# Editing a minibinder against a helix-turn-helix transcriptional regulator

The target is a helix-turn-helix transcriptional regulator from Eubacteriales.

Target sequence: MYKSATFATLFSVIKFNINTIILQDMELDTFAQKLRYLRLERNLNQHEFAKLLNRSFTSVCNLEQGNRIPKTETIKEIAEVLNVDYTYFKDQE

Starting binder sequence: SEQYRKAKEKALEELSKLVEALAEVFDKFVALADQPNPDLALLEKYIRQMNKHIDQIEGVLRNSPELSPRLKAAAQALIQVTKDMIASWKASQ

Structure prediction before any mutation:
């Protein structure tokens, strides 16, 4: 018999484990890497994270891809929302 | 090497995106399947989407030797739970 609660619980546990392993395996050298780390640590997908940051989904995707360095003002805005010191992001040079 | 580090980061990012994409459809499927008289055509569409995401995850695992065996095993477990849910639902019809 189909038991959605059993499958949903198991899926959620395994997904959490995957995210934990990803967090342990990630490099944390760049703004993009640190930003993704903070999202995964909060168990958020990119759509939810965009809502948290009051930014478009496309903006979050671009920031996490690491193809450009955001302006200092942008870094400070994001740090404030995430309740971290903006200098957490600044050692990428 | 720098090439290895970039390949690993890209693979982690791709795996994370695909896991979230699968989770989104999985949640939609479970929510709809739990309704009285659910739209069967829509459920079948979600099954096709989940299978597509499973295929993409399997491709990343095959093509990304830089991902740890532990992470690959966890991703395979997520795939198996999803396949088991789909099979269980089909058997209940």

All structures and changes in binding described here come from computation, and none has been measured.

## Candidate 1: K17→D

The edit K17→D, in the binder's first helix, is expected to help greatly. The original lysine only grazes target Q65, whereas the aspartate forms a salt bridge with target R36. Replacing a positive charge with a negative one near this arginine is the likely source of the gain. Binder E9 also shifts, giving up its packing against target Q33 to lie against M26 and hydrogen-bond to the backbone of E27, close to that residue's negative charge. This candidate becomes the parent sequence, the best so far and the basis for further edits.

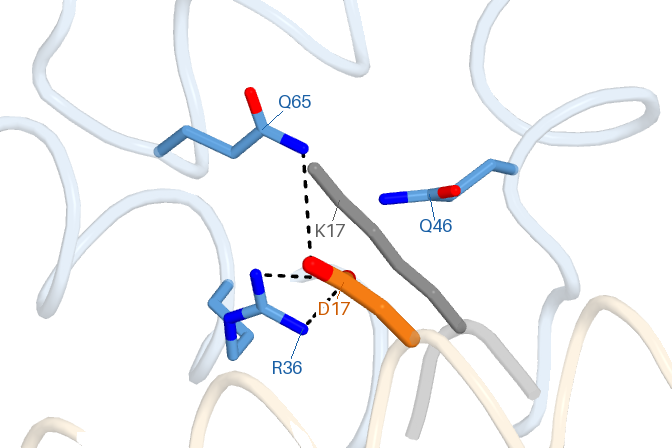
Binder edit K17→D near target R36, Q46 and Q65, with the old side chain in gray, the new one in orange and target residues in blue. Throughout, dashed lines are the polar contacts of just the one model drawn; the description keeps to bonds found in a majority of the models.

## Candidate 2: E13→Q and F29→W

With E13→Q and F29→W, both in helix 1, the design is predicted to bind about as well as the parent sequence. The glutamate makes only glancing contact with target R36, E64 and Q65, and the glutamine settles against Q65. The tryptophan rests on target Y2 as the phenylalanine does, while binder S88 loses contact with that tyrosine. The larger ring finds no new partner, and neither edit is kept.

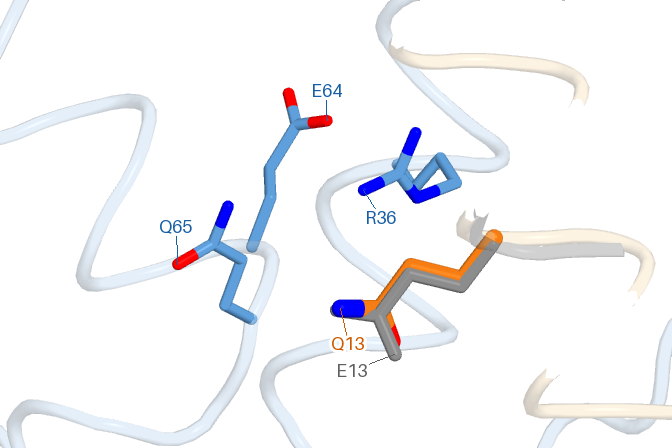
Binder edit E13→Q beside target R36, E64 and Q65.

## Candidate 3: A77→E

In helix 3, A77→E is expected to make little difference. Both alanine and glutamate lie against target I14. The methylene groups of glutamate can plausibly supply the same nonpolar contact as the alanine methyl, but its charge gains no partner. The parent sequence retains A77.

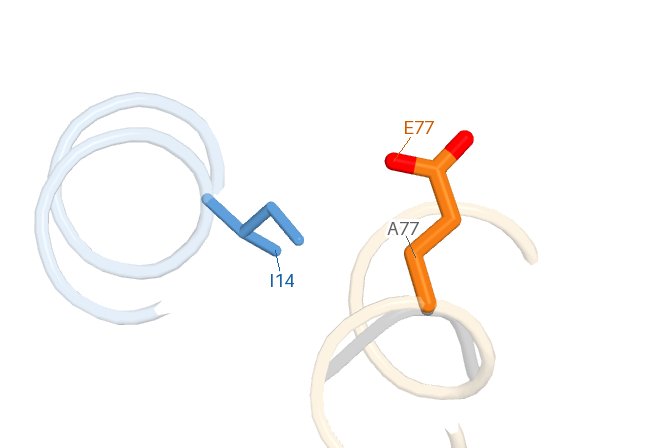
Binder edit A77→E next to target I14.

## Candidate 4: D17→N and E24→K

Together, the helix 1 edits D17→N and E24→K are expected to hurt. Asparagine resembles aspartate in shape but has no charge, and the salt bridge to target R36 disappears. Binder E24 leans on target H47 and hydrogen-bonds to it, while the lysine holds no lasting contact. Binder E9 also loses its contacts with target M26 and the E27 backbone, although binder L12 gains one with target I22. Removing either acid could explain the decline, and both edits are discarded.

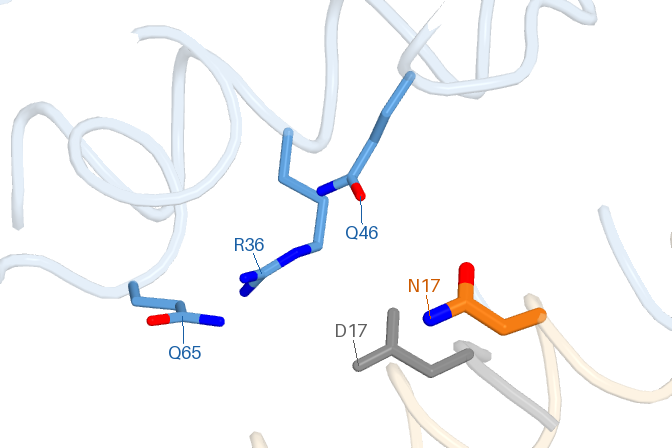
Binder edit D17→N with target R36, Q46 and Q65.

## Candidate 5: A75→G

The helix 3 edit A75→G leaves predicted binding essentially unchanged. Alanine only brushes target I18, as does glycine, so the missing methyl group removes little from the interface. Glycine generally destabilizes helices, but no clear penalty appears here. The edit is not carried forward.

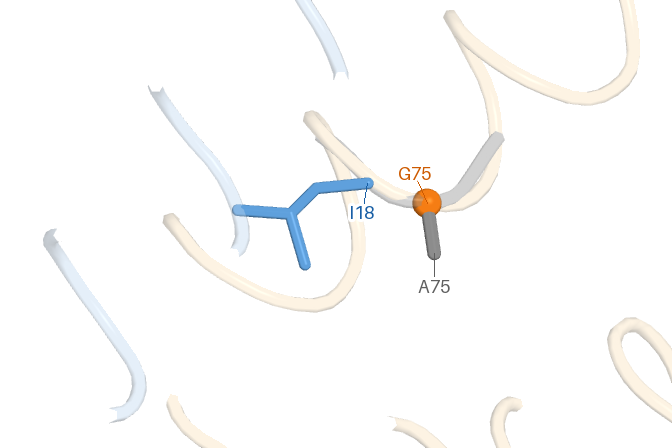
Binder edit A75→G near target I18.

## Candidate 6: F26→K

A binder carrying F26→K in helix 1 is predicted to bind much like the parent sequence. The phenylalanine ring covers target F7, A8 and F11, whereas lysine keeps only the contact with F11. Trading an aromatic ring for a charged side chain on a nonpolar patch is usually costly, and the contacts do not explain why it is tolerated. F26 stays.

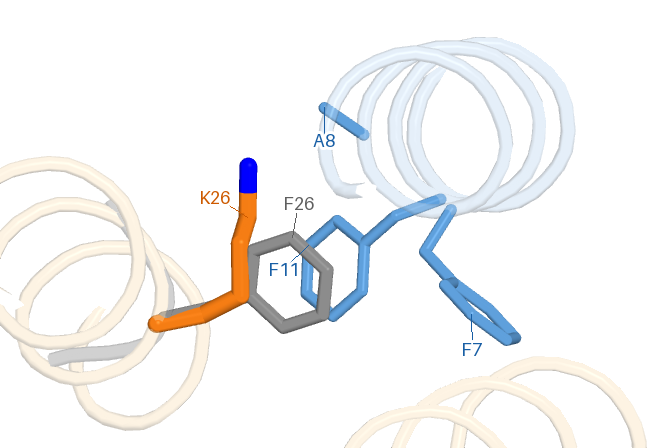
Binder edit F26→K facing target F7, A8 and F11.

## Candidate 7: E9→R and L12→K

With E9→R and L12→K in helix 1, the design is predicted to bind far worse. Each new side chain forms a salt bridge, the arginine with target E27 and the lysine with target D25. In exchange, the binder gives up the hydrogen bonds from E9 to target Q33 and the E27 backbone, and neither position now touches target M26.

The losses spread: binder S16, F29 and L71 lose interactions with target R36, Y2 and I18, respectively. Salt bridges compete with solvation by water, and these probably cannot repay the lost fit. Neither edit can be blamed alone, and both are dropped.

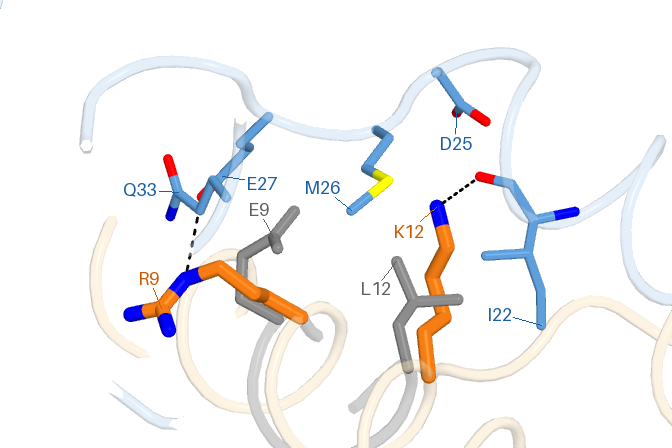
Binder edits E9→R and L12→K among target I22, D25, M26, E27 and Q33.

## Candidate 8: F26→L and A77→V

Pairing F26→L in helix 1 with A77→V in helix 3 is expected neither to help nor to hurt. Leucine still reaches target F11 but no longer F7 or A8, and valine takes over the alanine's contact with target I14. Binder V19 parts from target I18, and binder S88 from target Y2. Both edited positions again appear tolerant, and the parent sequence is unchanged.

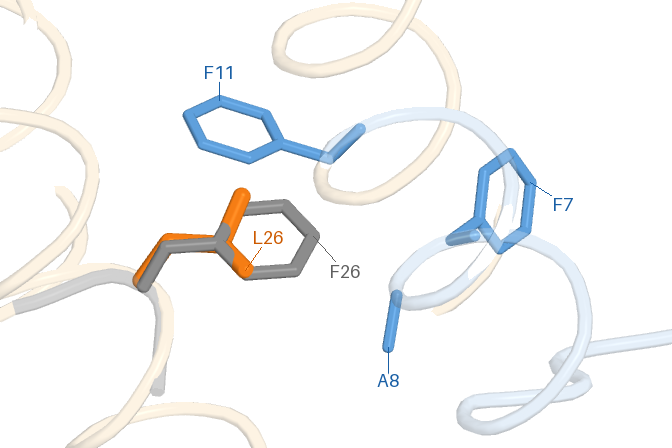
Binder edit F26→L beside target F7, A8 and F11.

## Candidate 9: S68→N

The edit S68→N, in the loop before helix 3, is expected to help. In the parent sequence, serine hardly reaches target I21 and D25. The longer asparagine rests against I21 and hydrogen-bonds to D25, which suggests that its amide spans a gap the hydroxyl bridges poorly.

Elsewhere, binder R5 meets target E27 and binder A74 meets target I18, while binder E9 loses target M26 and binder S88 loses target M1 and Y2. N68 joins D17 in the parent sequence.

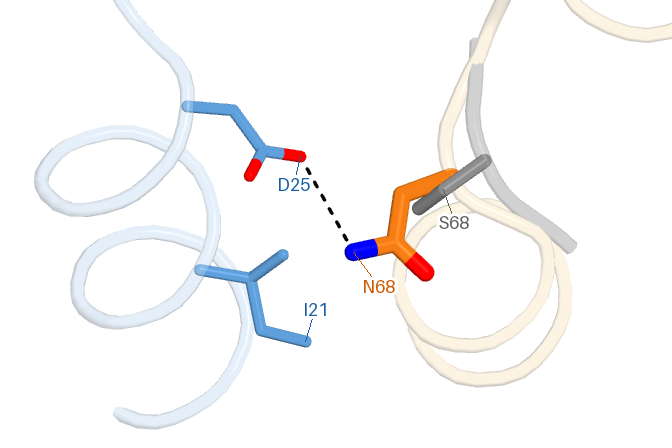
Binder edit S68→N with target I21 and D25.

## Candidate 10: E9→Q and E13→A

The candidate with E9→Q and E13→A in helix 1 is predicted to bind better. Binder E9 hydrogen-bonds to target Q33 and the E27 backbone, but holds its negative charge near that of E27. Neutral glutamine keeps the backbone bond, trades Q33 for the backbone of target D25 and lies against M26 and E27. Position 13 has only marginal contact before and after.

Binder D17 gains a hydrogen bond to target Q46 while nearing the acidic E64, and binder L12 loses target M26. Relief of repulsion at position 9 is a plausible explanation, though neither edit is tested alone. Both enter the parent sequence.

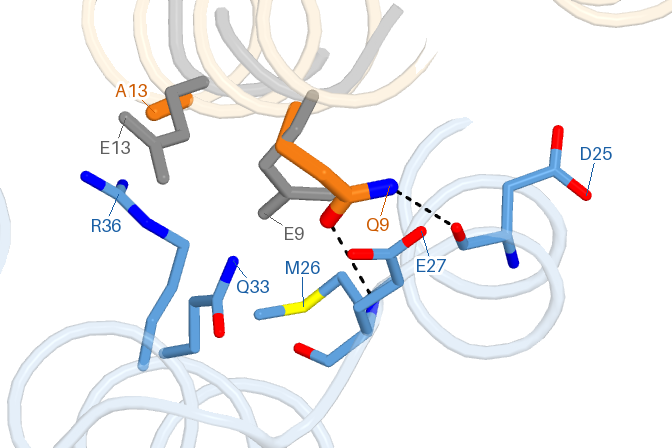
Binder edits E9→Q and E13→A near target D25, M26, E27, Q33 and R36.

## Candidate 11: A73→T and D84→T

No appreciable change in binding is predicted for A73→T and D84→T in helix 3. Position 73 makes no sustained contact with either side chain. Threonine at 84 sits against target F7, which the aspartate only skims. Binder S88 gains hydrogen bonds to the backbone of target M1 and Y2, while binder E24 loses its packing against target H47. These shifts may be minor or may cancel, and neither edit is retained.

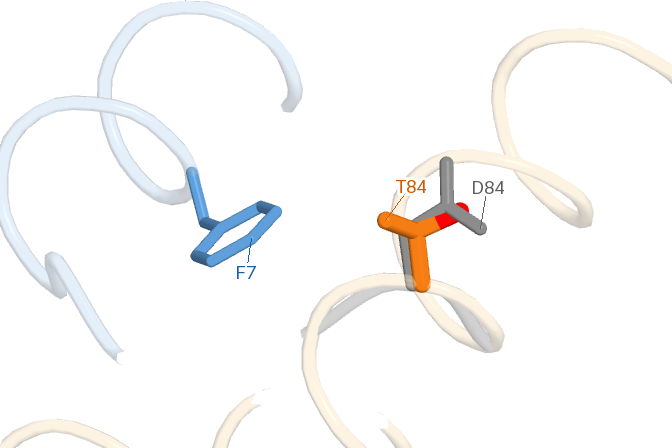
Binder edit D84→T next to target F7.

## Candidate 12: A74→M

With A74→M in helix 3, the design is predicted to bind about equally well. Alanine touches only target I18, while methionine extends across I14, N17 and I18. Meanwhile, binder D17 loses its hydrogen bonds to target Q46 and Q65, which may offset the broader contact. The parent sequence keeps A74.

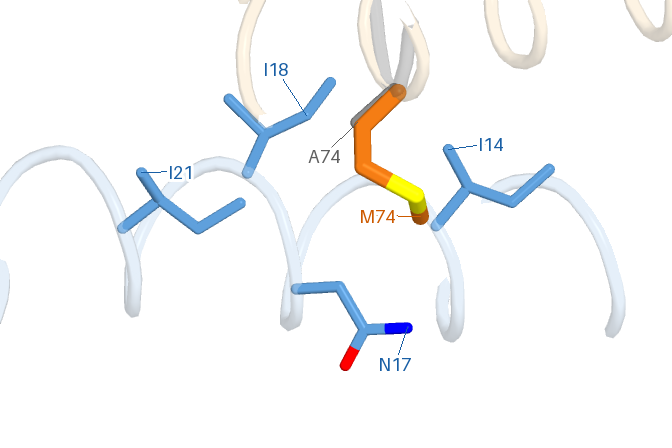
Binder edit A74→M facing target I14, N17, I18 and I21.

## Candidate 13: D17→I and F26→K

Combining D17→I and F26→K in helix 1 is expected to hurt. Isoleucine lies against target Q65 but cannot reproduce the aspartate's salt bridge to R36 or its hydrogen bonds to Q46 and Q65. Binder S16 also lets go of target R36. Lysine at 26 again keeps target F11 and loses F7 and A8. Because F26→K alone has little effect on an earlier parent sequence, the loss of D17 is the likelier cause. Both edits are rejected.

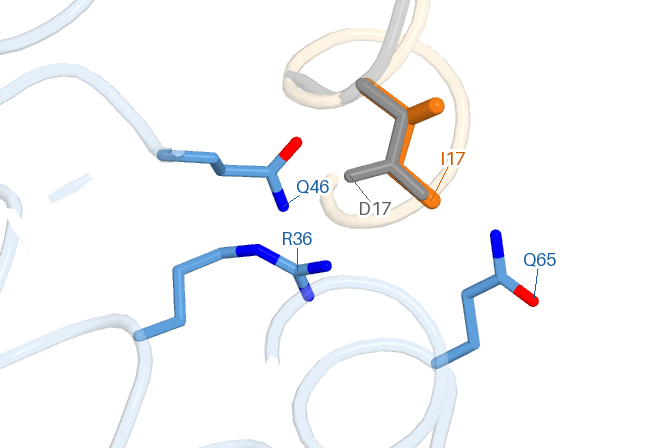
Binder edit D17→I beside target R36, Q46 and Q65.

## Candidate 14: S16→Y

The helix 1 edit S16→Y is expected to hurt severely. Serine fits against target R36 and hydrogen-bonds to it. Tyrosine instead reaches target N19, I22, R39 and L40 and bonds to the backbone of L44. Its binder neighbor D17 loses both the salt bridge to target R36 and the hydrogen bond to Q46. The bulky ring appears to disrupt a polar network worth more than the new contacts, so S16 remains.

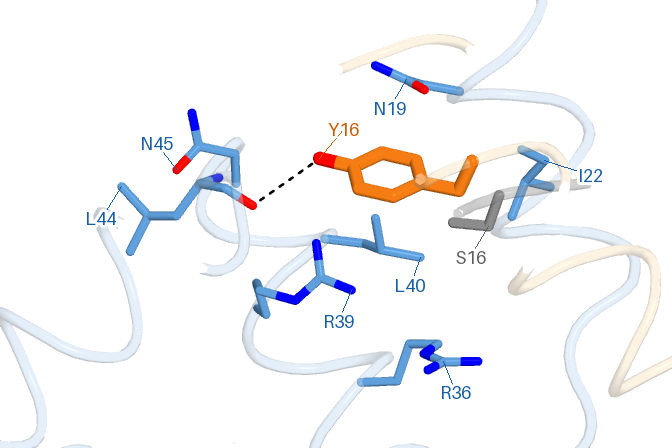
Binder edit S16→Y among target N19, I22, R36, R39, L40 and L44.

## Candidate 15: E20→N and A74→L

A design with E20→N in helix 1 and A74→L in helix 3 is predicted to bind worse. The glutamate forms salt bridges with target K15 and R39, which the shorter, neutral asparagine scarcely reaches. Leucine widens the alanine's contact with target I18 to include I14, N17 and I21. Binder S16 loses target R36, and binder D17 its bond to target Q46. Since position 74 tolerates methionine, the lost salt bridges are the stronger suspect, although leucine may contribute. Neither edit is kept.

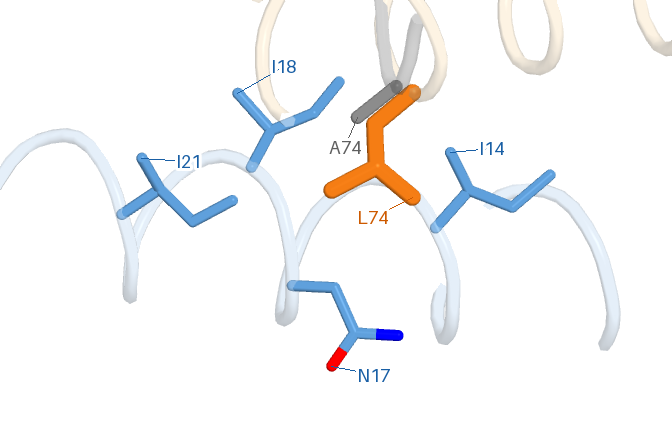
Binder edit A74→L with target I14, N17, I18 and I21.

## Candidate 16: S88→W

Near the end of helix 3, S88→W is expected to have little effect. Serine contacts target F7, and tryptophan adds K3 and S4. These lie near the target's N terminus, where extra coverage may be worth little, though the contacts alone do not show why. The parent sequence retains S88.

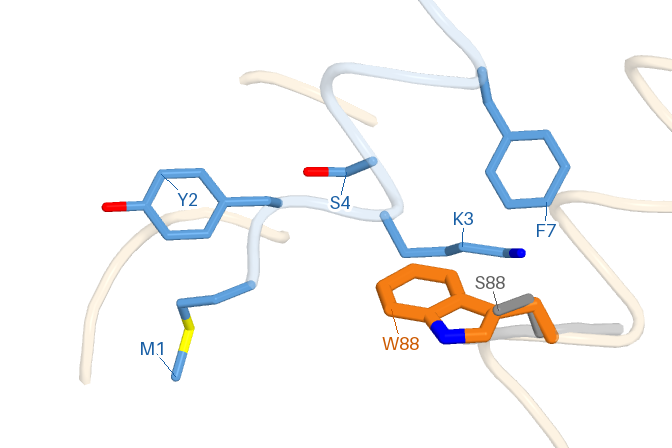
Binder edit S88→W near target M1, Y2, K3, S4 and F7.

## Candidate 17: K8→R

Predicted binding holds steady with K8→R in helix 1. Lysine already lies against target D25, and arginine adds a salt bridge to the same residue. The edit preserves the positive charge, so the overall attraction may change little. It is not adopted.

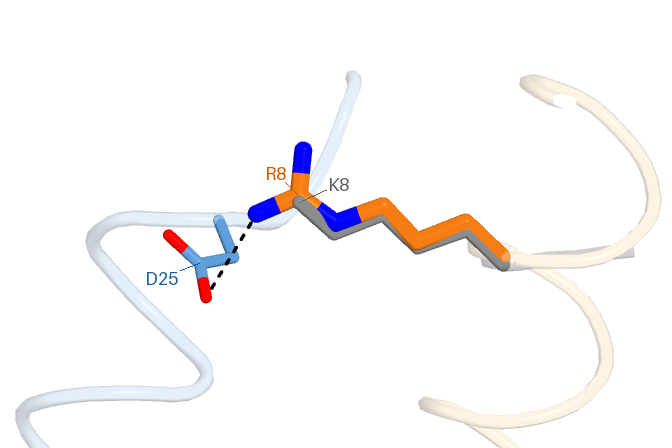
Binder edit K8→R next to target D25.

## Candidate 18: M85→Y

With M85→Y in helix 3, the design is predicted to bind about as well as before. Tyrosine preserves the methionine's contact with target F7 and also touches and hydrogen-bonds to target S4. That bond may simply replace one with water. M85 stays.

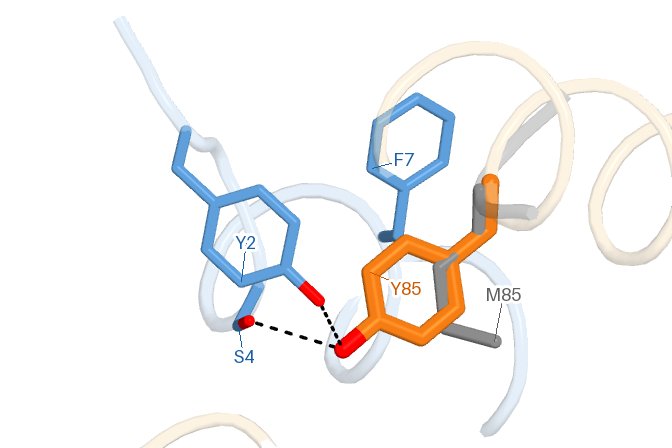
Binder edit M85→Y beside target Y2, S4 and F7.

## The design with E9→Q, E13→A, K17→D and S68→N

Candidate 10 is the best of the series. It is predicted to bind far better than the starting design, and its interface is modelled with confidence.

Final binder sequence: SEQYRKAKQKALAELSDLVEALAEVFDKFVALADQPNPDLALLEKYIRQMNKHIDQIEGVLRNSPELNPRLKAAAQALIQVTKDMIASWKASQ

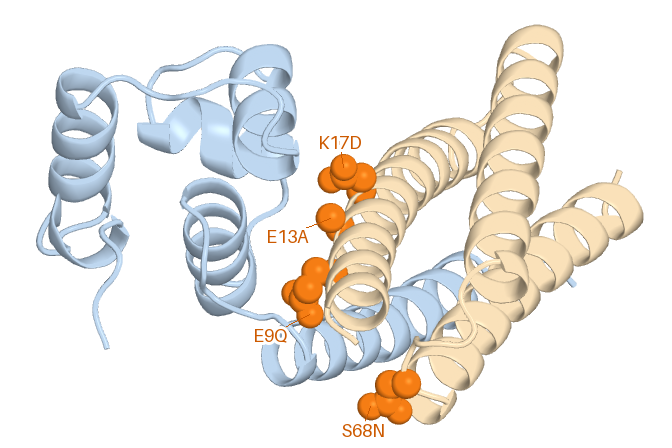
The final complex, with the target in pale blue, the binder in pale orange and the side chains that differ from the start as orange spheres.

## What this target wants from a binder

The predictions favor acidic side chains in helix 1 opposite the target's basic residues: aspartate at 17 for target R36 and, less certainly, glutamate at 20 for K15 and R39 and at 24 for H47. A small polar residue at 16 suits the approach to target R36. Near the target's acidic D25 and E27, the predictions prefer neutral amides, namely asparagine at 68 and glutamine at 9, the latter tested only alongside alanine at 13.

Binder V19, L22, A23, L71, L78 and V81 cover the nonpolar face formed by target F11, I14, I18 and their neighbors. The modelled structure suggests keeping them hydrophobic, although none is edited here. Binder positions 26 and 77 tolerate varied side chains, and larger residues at 74, 85 and 88 add contact without a predicted gain.

The changes to avoid are a bulky ring at 16, loss of the negative charge at 17, and basic residues at 9 and 12 together. A new contact must be weighed against those it displaces, above all around target R36.